The binder covers a mostly helical surface of a YpoC-like domain-containing protein from Jeotgalibacillus. An aromatic patch lies at its center, with charged and polar side chains around the rim and an exposed loop to one side. The structures and binding effects described here are all model predictions, and experiments might tell a different story.

The target sequence is: MSSHKITLTDRYRHPLFFKETALELPVNSSSEYNLFQPLFNPDLQASYLSEEKPWEDIKKWVPILVEEWKVIEKSLASLYQSRSLEARPLMIEGISIFYMMLYWGNGRPVDLSGWEESVNDLLITCVNVHERLSFVMTRPDSYFAFIQLREMIGELHKLISKHLIMANKKTPG

The starting design, a 73-residue minibinder, is: RRKPPFTREEQERREYYIRLARPLLRAIRRHGLEDDQGVKSFNDDSYPYMDADELRDAYEFLRGLFRGYLRSQ

The two are predicted to dock like this:
Amino acid sequence: MSSHKITLTDRYRHPLFFKETALELPVNSSSEYNLFQPLFNPDLQASYLSEEKPWEDIKKWVPILVEEWKVIEKSLASLYQSRSLEARPLMIEGISIFYMMLYWGNGRPVDLSGWEESVNDLLITCVNVHERLSFVMTRPDSYFAFIQLREMIGELHKLISKHLIMANKKTPG
Amino acid sequence: RRKPPFTREEQERREYYIRLARPLLRAIRRHGLEDDQGVKSFNDDSYPYMDADELRDAYEFLRGLFRGYLRSQ
Repeated sequence: MSSHKITLTDRYRHPLFFKETALELPVNSSSEYNLFQPLFNPDLQASYLSEEKPWEDIKKWVPILVEEWKVIEKSLASLYQSRSLEARPLMIEGISIFYMMLYWGNGRPVDLSGWEESVNDLLITCVNVHERLSFVMTRPDSYFAFIQLREMIGELHKLISKHLIMANKKTPG
Repeated sequence: RRKPPFTREEQERREYYIRLARPLLRAIRRHGLEDDQGVKSFNDDSYPYMDADELRDAYEFLRGLFRGYLRSQ
């Protein structure tokens, strides 16, 4: 139950994810089991508490993100099929997973406020990532946004997995 | 809580955008862009979960992507 108060640096400052810049980070908790309280918790733990950097161990972290996405995706599908008004919080969690996969998969911490520019520096991206992520972040309540998010996560997962397989197959050199 | 059922007026607006999208979707498929433009996600299976504003926004998004592709050719 101990916590550490922080002030978010610029790269975390996006109103979709954080209404305020003052935040409390849990101390002595395993971030593998806490992705969303706060959102981006493992990234924040590395940045403010000198914990492990997830972007340096994506063989560990990508499966964690994918398994949590499977749970969220199933819940979202059910909520949208019943036309529930409660999808937005889960969509925000899903979008946070996409950010973590996108940036960590490229060996970098997340960039939420500057993503429109920094996404251009990433080697591993999905098709039309700029337009698709912009749509999803602008209309997170939309069923079409959920469909786009689901496809982007799936595409990104395949590309990251291919990258990891290729990195393990050393070429003569 | 749940969104209310579609009214008759809402259903007429929904049908307008579904019809408007058909030639766009055909053009996107003809250019081989179905996977690249999210066209497989915009179909009869997804329409029941979208109100008219959502259908309009999805249509405008796909149209914008396709027009951008055509300008880049």

At the outset, the binder's fourth helix lays A58, F61 and L62 against target F144, while binder S46, Y49 and M50 gather around target Y143. The binder's N-terminal loop runs along target R83 to L85, held by main-chain hydrogen bonds. Each mutant is made from the best design so far and compared with it.

The first change is P5D, in that N-terminal loop, where the proline has no lasting contact with the target. The modelled interface deteriorates sharply. The aspartate finds no partner either, and the binder adopts a different pose. Proline restricts the backbone, so it may help shape the loop for its neighbors.

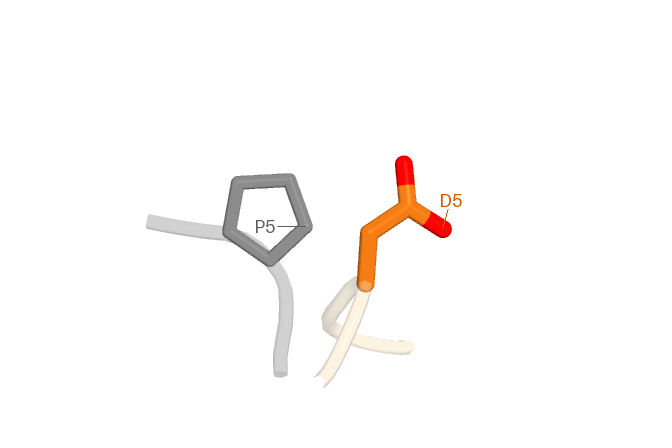
P5D, with the old binder laid onto the new pose and no target residue near enough to draw; in close-ups, old side chains are gray, new ones orange and target residues blue. Dashes in these pictures mark polar contacts in a single prediction; only those that persist from model to model count as bonds in the text.

K3R+Y49P alters a loop lysine that lies against target R83 and L85, and a third-helix tyrosine that touches target Q81 and Y143. This mutant is inferior by the score. The arginine reproduces the lysine's contacts, still placing a positive charge near R83. The proline keeps Y143 and gains a backbone hydrogen bond to R83, but loses Q81, and binder S46 comes off Y143. The missing aromatic ring is the likelier cause, though the changes are not separated.

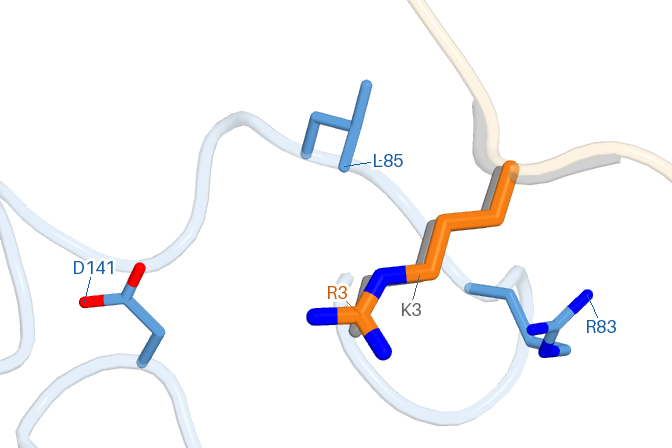
K3R, shown with target R83, L85 and D141.

K40V+S41T falls in the loop after the second helix, where K40 has no steady partner and S41 rests on target I147. The modelled interface improves, and both changes are carried forward. V40 contacts target Q148 and E151 and hydrogen-bonds to Q148 through its backbone, while T41 only grazes target F144 and I147. Two beta-branched residues may steady the loop in a useful shape, but neither can be credited alone.

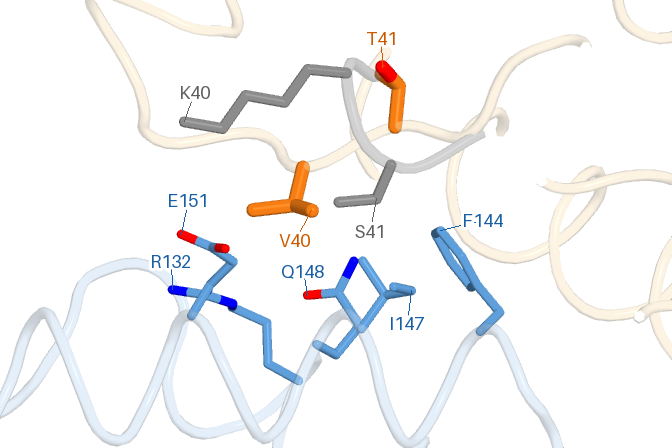
K40V+S41T with target R132, F144, I147, Q148 and E151, the old binder laid onto the new pose.

In P4F+P5A, two consecutive loop prolines are replaced. The backbone of P4 hydrogen-bonds to target R83, which P5 now brushes. The pair is predicted to be severely damaging. F4 leans on R83, but that hydrogen bond disappears, as do the main-chain bonds from binder R1 and K3 to the target loop. As with P5D, this suggests that proline stiffness keeps the segment aligned.

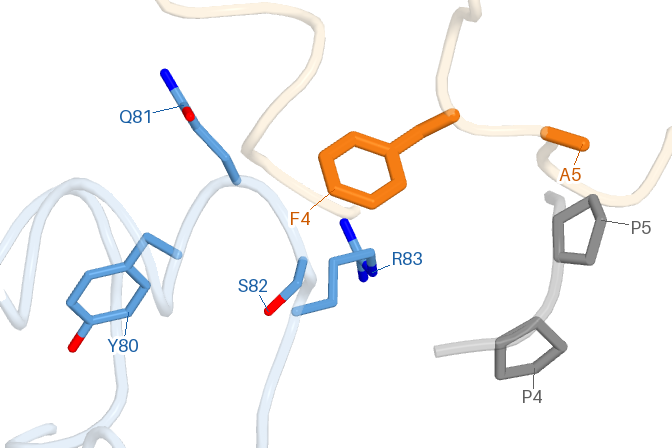
P4F+P5A beside target Y80, Q81, S82 and R83, the old binder laid onto the new pose.

K3R+V40L revisits the lysine beside target R83 and L85 and lengthens the valine that meets target Q148 and E151. It is computed to be unfavorable. R3 keeps the lysine's contacts but brings its charge close to R83, and L40 has no stable contact at all. Like the original lysine, leucine lacks a beta branch, so shape may matter more than hydrophobicity at position 40, although repulsion at position 3 could contribute.

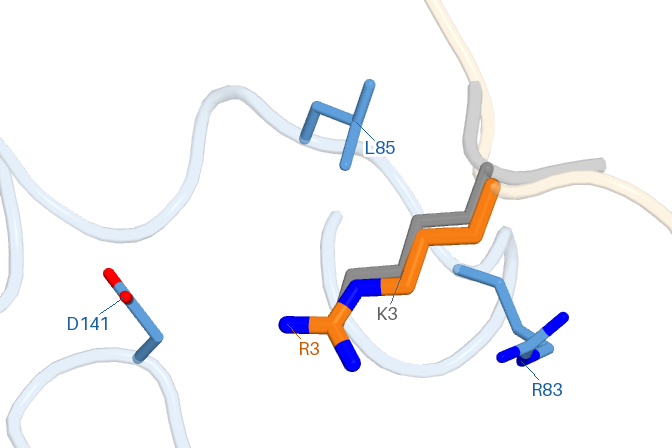
The K3R change of this mutant, with target R83, L85 and D141.

E12R+E54Q replaces two glutamates, one in the first helix with no regular target contact and one in the fourth against target S142. The modelled interaction gets stronger, making this the best design so far. Q54 keeps S142 and hydrogen-bonds to the backbone of target Y143, restoring a bond that E54 makes in the starting design. R12 stays out of contact, while binder R1 gains a salt bridge to target E86. The benefit could come from these bonds or from the more positive overall charge.

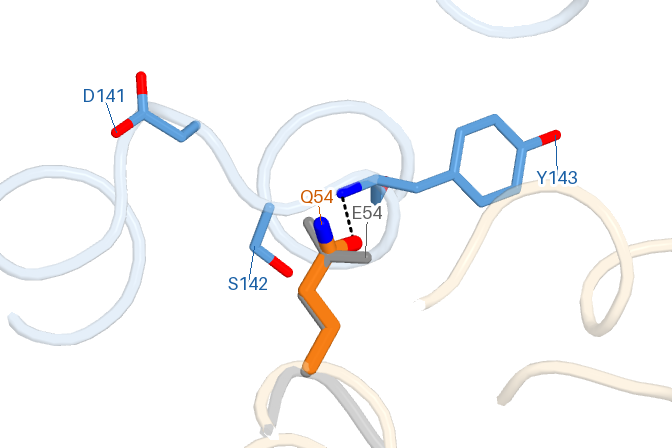
E54Q with target D141, S142 and Y143.

P48I changes a third-helix proline that only skims target R83. The result is inferior by the score. Isoleucine skims the same residue, so the contacts do not explain the loss; an effect on the helix's local geometry is one possibility.

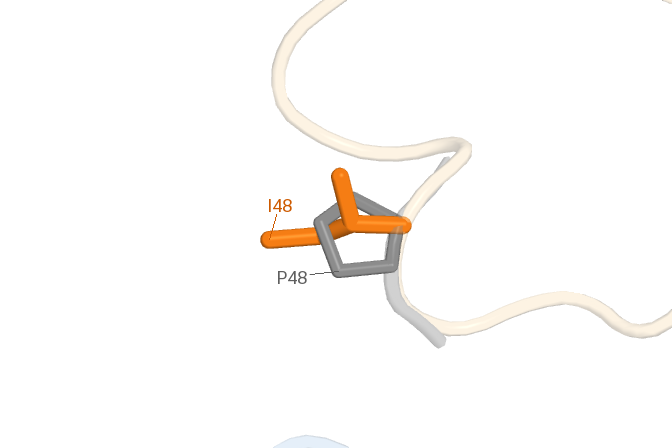
P48I, with no target residue close enough to be drawn.

Q37F puts an aromatic ring in the second helix, where the glutamine makes glancing contact with target V127 and N128. The change is predicted to be advantageous and is kept. The new contacts come mostly from the main chain: binder F37 and G38 both hydrogen-bond to target Q148, taking over from V40, and binder D36 settles against V127 with a backbone bond to N128. The salt bridge from binder R1 is lost. The ring itself has no clear partner, so it probably acts by repositioning this stretch.

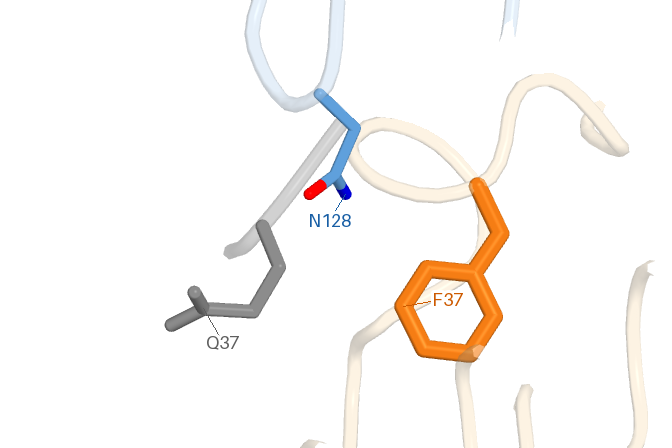
Q37F near target N128, the old binder laid onto the new pose.

At the N-terminus, R1L replaces an arginine that lies against target L85 and pairs with its backbone. By the score, the mutant is about level with the best design so far, and R1 stays. Leucine preserves the pairing and adds a backbone bond to target S84, suggesting that the main chain does the work here.

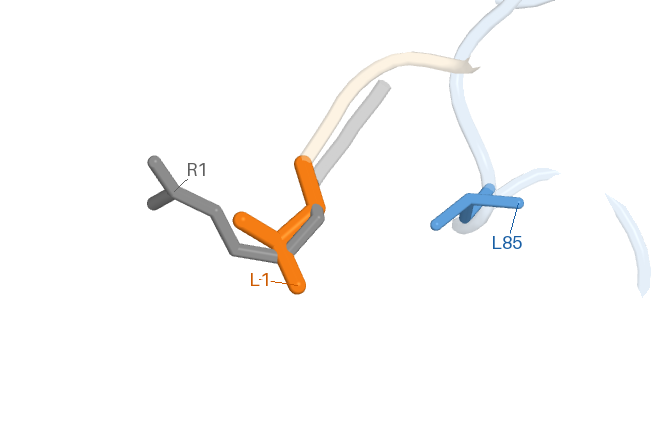
R1L next to target L85.

F61W enlarges a fourth-helix ring seated among target E131, R132, F135 and F144. It is predicted to be tolerated, without a gain, and is not adopted. Tryptophan keeps all those neighbors and also reaches target Q148. The site apparently has room for a larger aromatic, but phenylalanine may already cover the surface that matters.

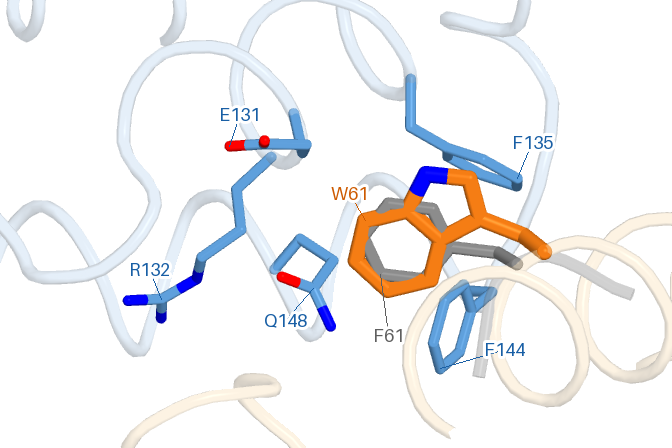
F61W among target E131, R132, F135, F144 and Q148.

T41S restores the original loop serine. By now the threonine hydrogen-bonds to target R150 and E151, and its backbone also bonds to E151. The modelled interaction is essentially unchanged, so T41 remains. Serine holds only R150, and binder V40 also lets go of E151, while binder R2 gains contact with target S82. A small hydroxyl side chain seems sufficient in this setting, even without those E151 contacts.

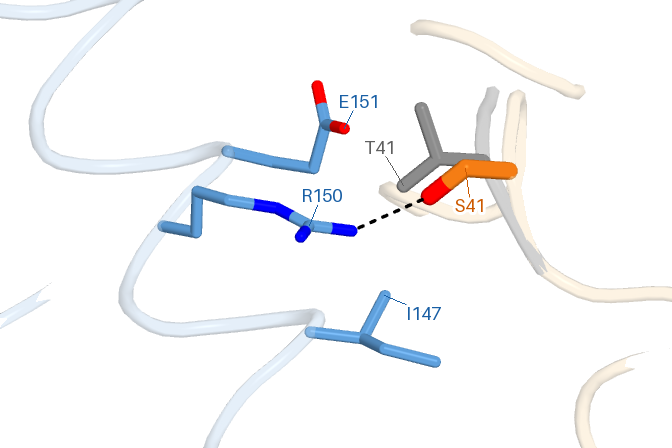
T41S with target I147, R150 and E151.

R2I+D57Y combines a change at a loop arginine that lightly touches target S82 to S84 with one at a fourth-helix aspartate that contacts target F135 and forms a salt bridge with target R139. The combination is computed to be highly unfavorable. The binder can no longer be placed reliably, so there are no new contacts to read. A bulky tyrosine may not fit beside R139, but the loss of the binder's arginine could also matter.

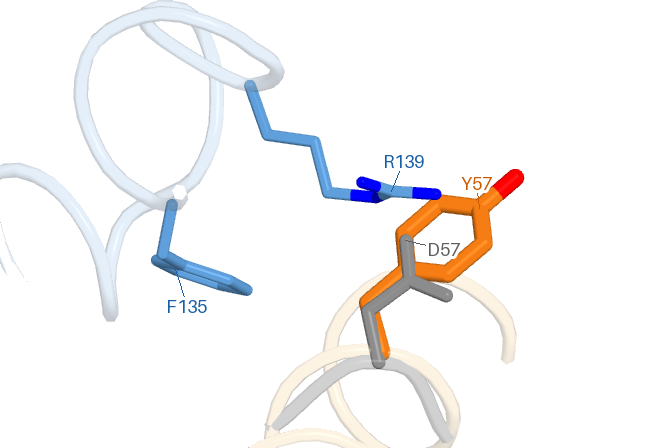
D57Y with target F135 and R139.

R2L+Y49K changes the same lightly engaged arginine along with the tyrosine that now spans target Y80, Q81 and Y143. The modelled interaction gets weaker. K49 retains these neighbors and even hydrogen-bonds to Q81, and L2 meets target S82. Elsewhere, though, binder K3 loses its backbone pairing with target R83, and binder V40 leaves target E151. A flexible lysine may be a poor substitute for a flat ring, or L2 may disturb the N-terminal loop.

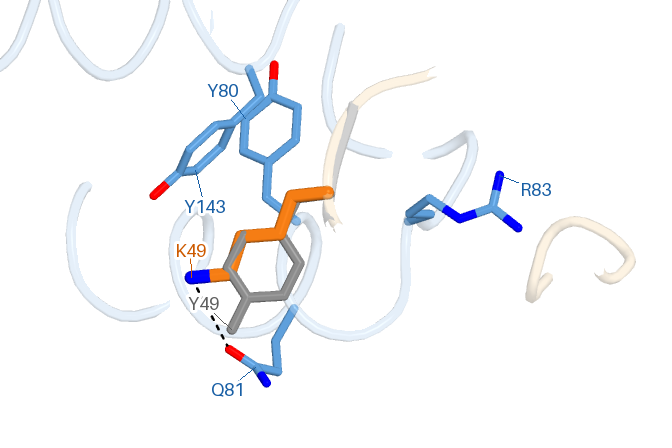
Y49K with target Y80, Q81, R83 and Y143.

D57Q, on its own, neutralizes the aspartate that touches target F135 and pairs with target R139. It is computed to be roughly neutral, and the design keeps D57. Glutamine contacts both residues and replaces the salt bridge with a hydrogen bond. A polar partner for R139 therefore seems enough, and lost charge at this position is unlikely to explain R2I+D57Y by itself.

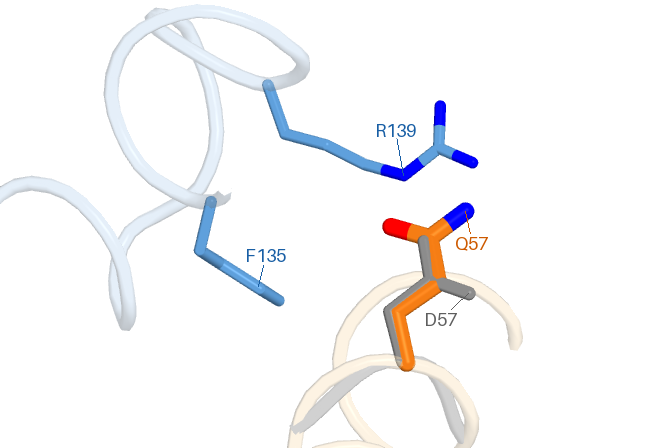
D57Q with target F135 and R139.

With R2M+Q54L, hydrophobic residues replace the arginine at the edge of the target loop and the glutamine that touches target S142 and bonds to the Y143 backbone. The mutant is far inferior by the score, and no dependable binding arrangement emerges. Leucine's side chain cannot make that hydrogen bond, which is a plausible cause. However, every mutant that replaces R2 also fares worse, so the blame cannot be assigned.

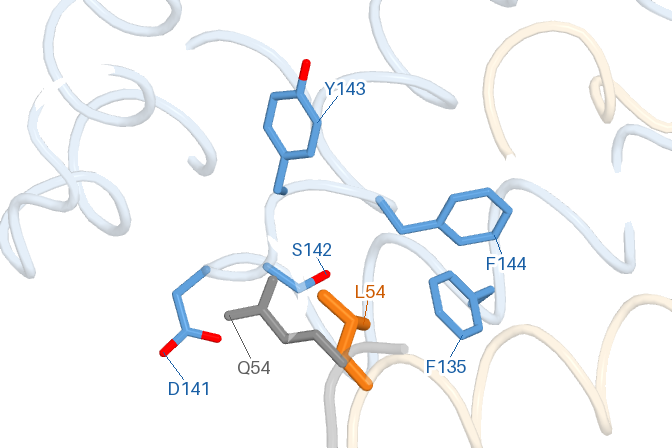
Q54L with target F135, D141, S142, Y143 and F144.

F6L+G38Q involves two loops: F6 lies against target R83, and the G38 backbone bonds to target Q148. Here the modelled interface deteriorates greatly. L6 hardly reaches R83. Q38 gives up Q148 to contact target E151 and hydrogen-bond to target E155, while binder V39 and V40 lose target F144 and E151, respectively. A side chain at position 38 may displace the loop, and the lost ring at position 6 may add to the cost.

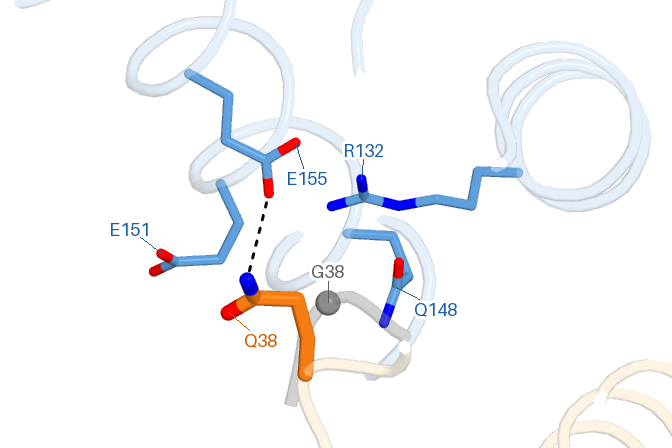
G38Q with target R132, Q148, E151 and E155.

M50W adds bulk just after the third helix, where the methionine rests on target Y143. This is predicted to be strongly damaging. Tryptophan touches both Y143 and target F144, but binder V40 and T41 lose their backbone bonds to target E151. Since T41S sheds similar contacts at no evident cost, their loss is probably not the whole explanation; the rigid indole may crowd the center of the interface.

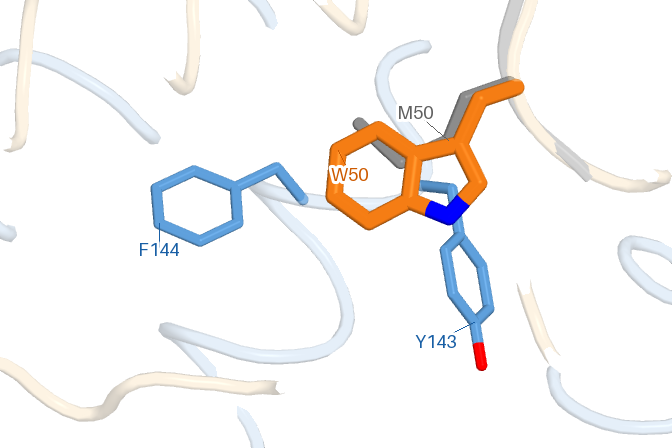
M50W with target Y143 and F144.

D36N+G38N changes the second-helix aspartate that meets target V127 and N128, together with the glycine bonded to target Q148. The modelled interaction gets much weaker. N36 keeps its backbone bond to N128 but loses V127. N38 turns to target E151 and E155, just as Q38 does, and binder F37, V39 and V40 lose contacts with target Q148, F144 and E151, respectively. The repeated pattern points to a need for glycine, although neither mutant isolates it.

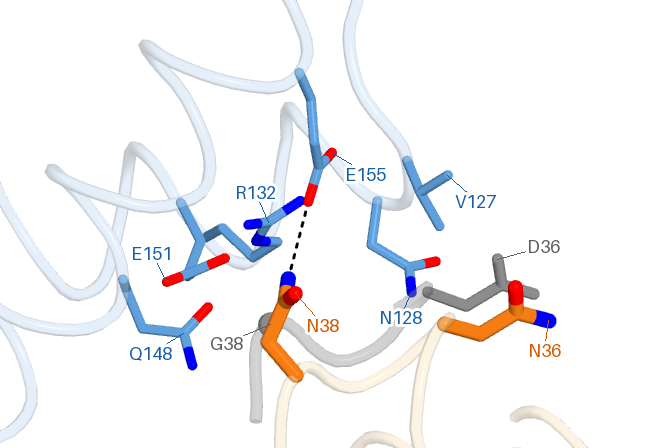
D36N+G38N with target V127, N128, R132, Q148, E151 and E155.

The best design overall carries E12R+Q37F+K40V+S41T+E54Q. It is far superior to the start by the score, and its interface is predicted with confidence.

Its sequence is: RRKPPFTREEQRRREYYIRLARPLLRAIRRHGLEDDFGVVTFNDDSYPYMDADQLRDAYEFLRGLFRGYLRSQ

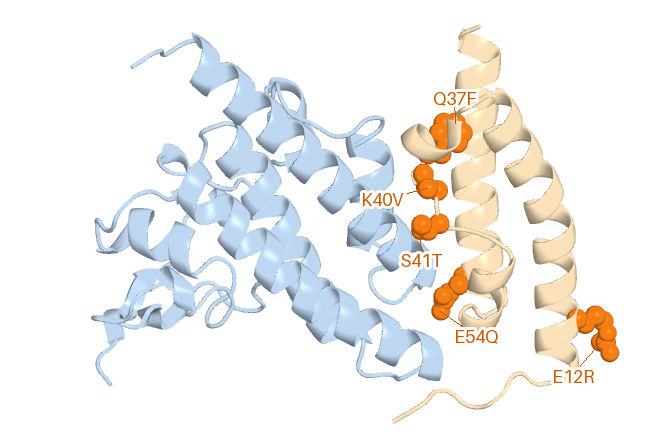
The whole final complex, with the target pale blue, the binder pale orange and the side chains that differ from the start as orange spheres.

The predictions favor a binder that covers the target's aromatic patch with closely fitted hydrophobic side chains. Binder V39, F42, A58, F61 and L62 surround target F144, while binder Y49 and M50 cover target Y143. Position 61 accepts phenylalanine or tryptophan, whereas position 50 does much better with methionine than tryptophan, and tyrosine appears preferable at 49. At the rim, they favor hydrogen-bonding groups: glutamine at binder position 54 for the target Y143 backbone, aspartate or glutamine at 57 for target R139, and threonine or serine at 41 for target R150.

Much of the remaining interface is carried by the binder's main chain, so residues that appear to shape it matter too. The favored stretch facing target Q148 and E151 has phenylalanine at 37, glycine at 38 and valine at 40. The favored N-terminal loop keeps its prolines, particularly P5, while position 1 accepts arginine or leucine, and P48 is worth keeping in the third helix. The predictions argue against replacing those prolines or crowding position 50 and, less certainly because the changes come in pairs, against a side chain at 38 or hydrophobic replacements at 2, 54 and 57. A new side-chain contact is not expected to help if it costs the backbone hydrogen bonds around it.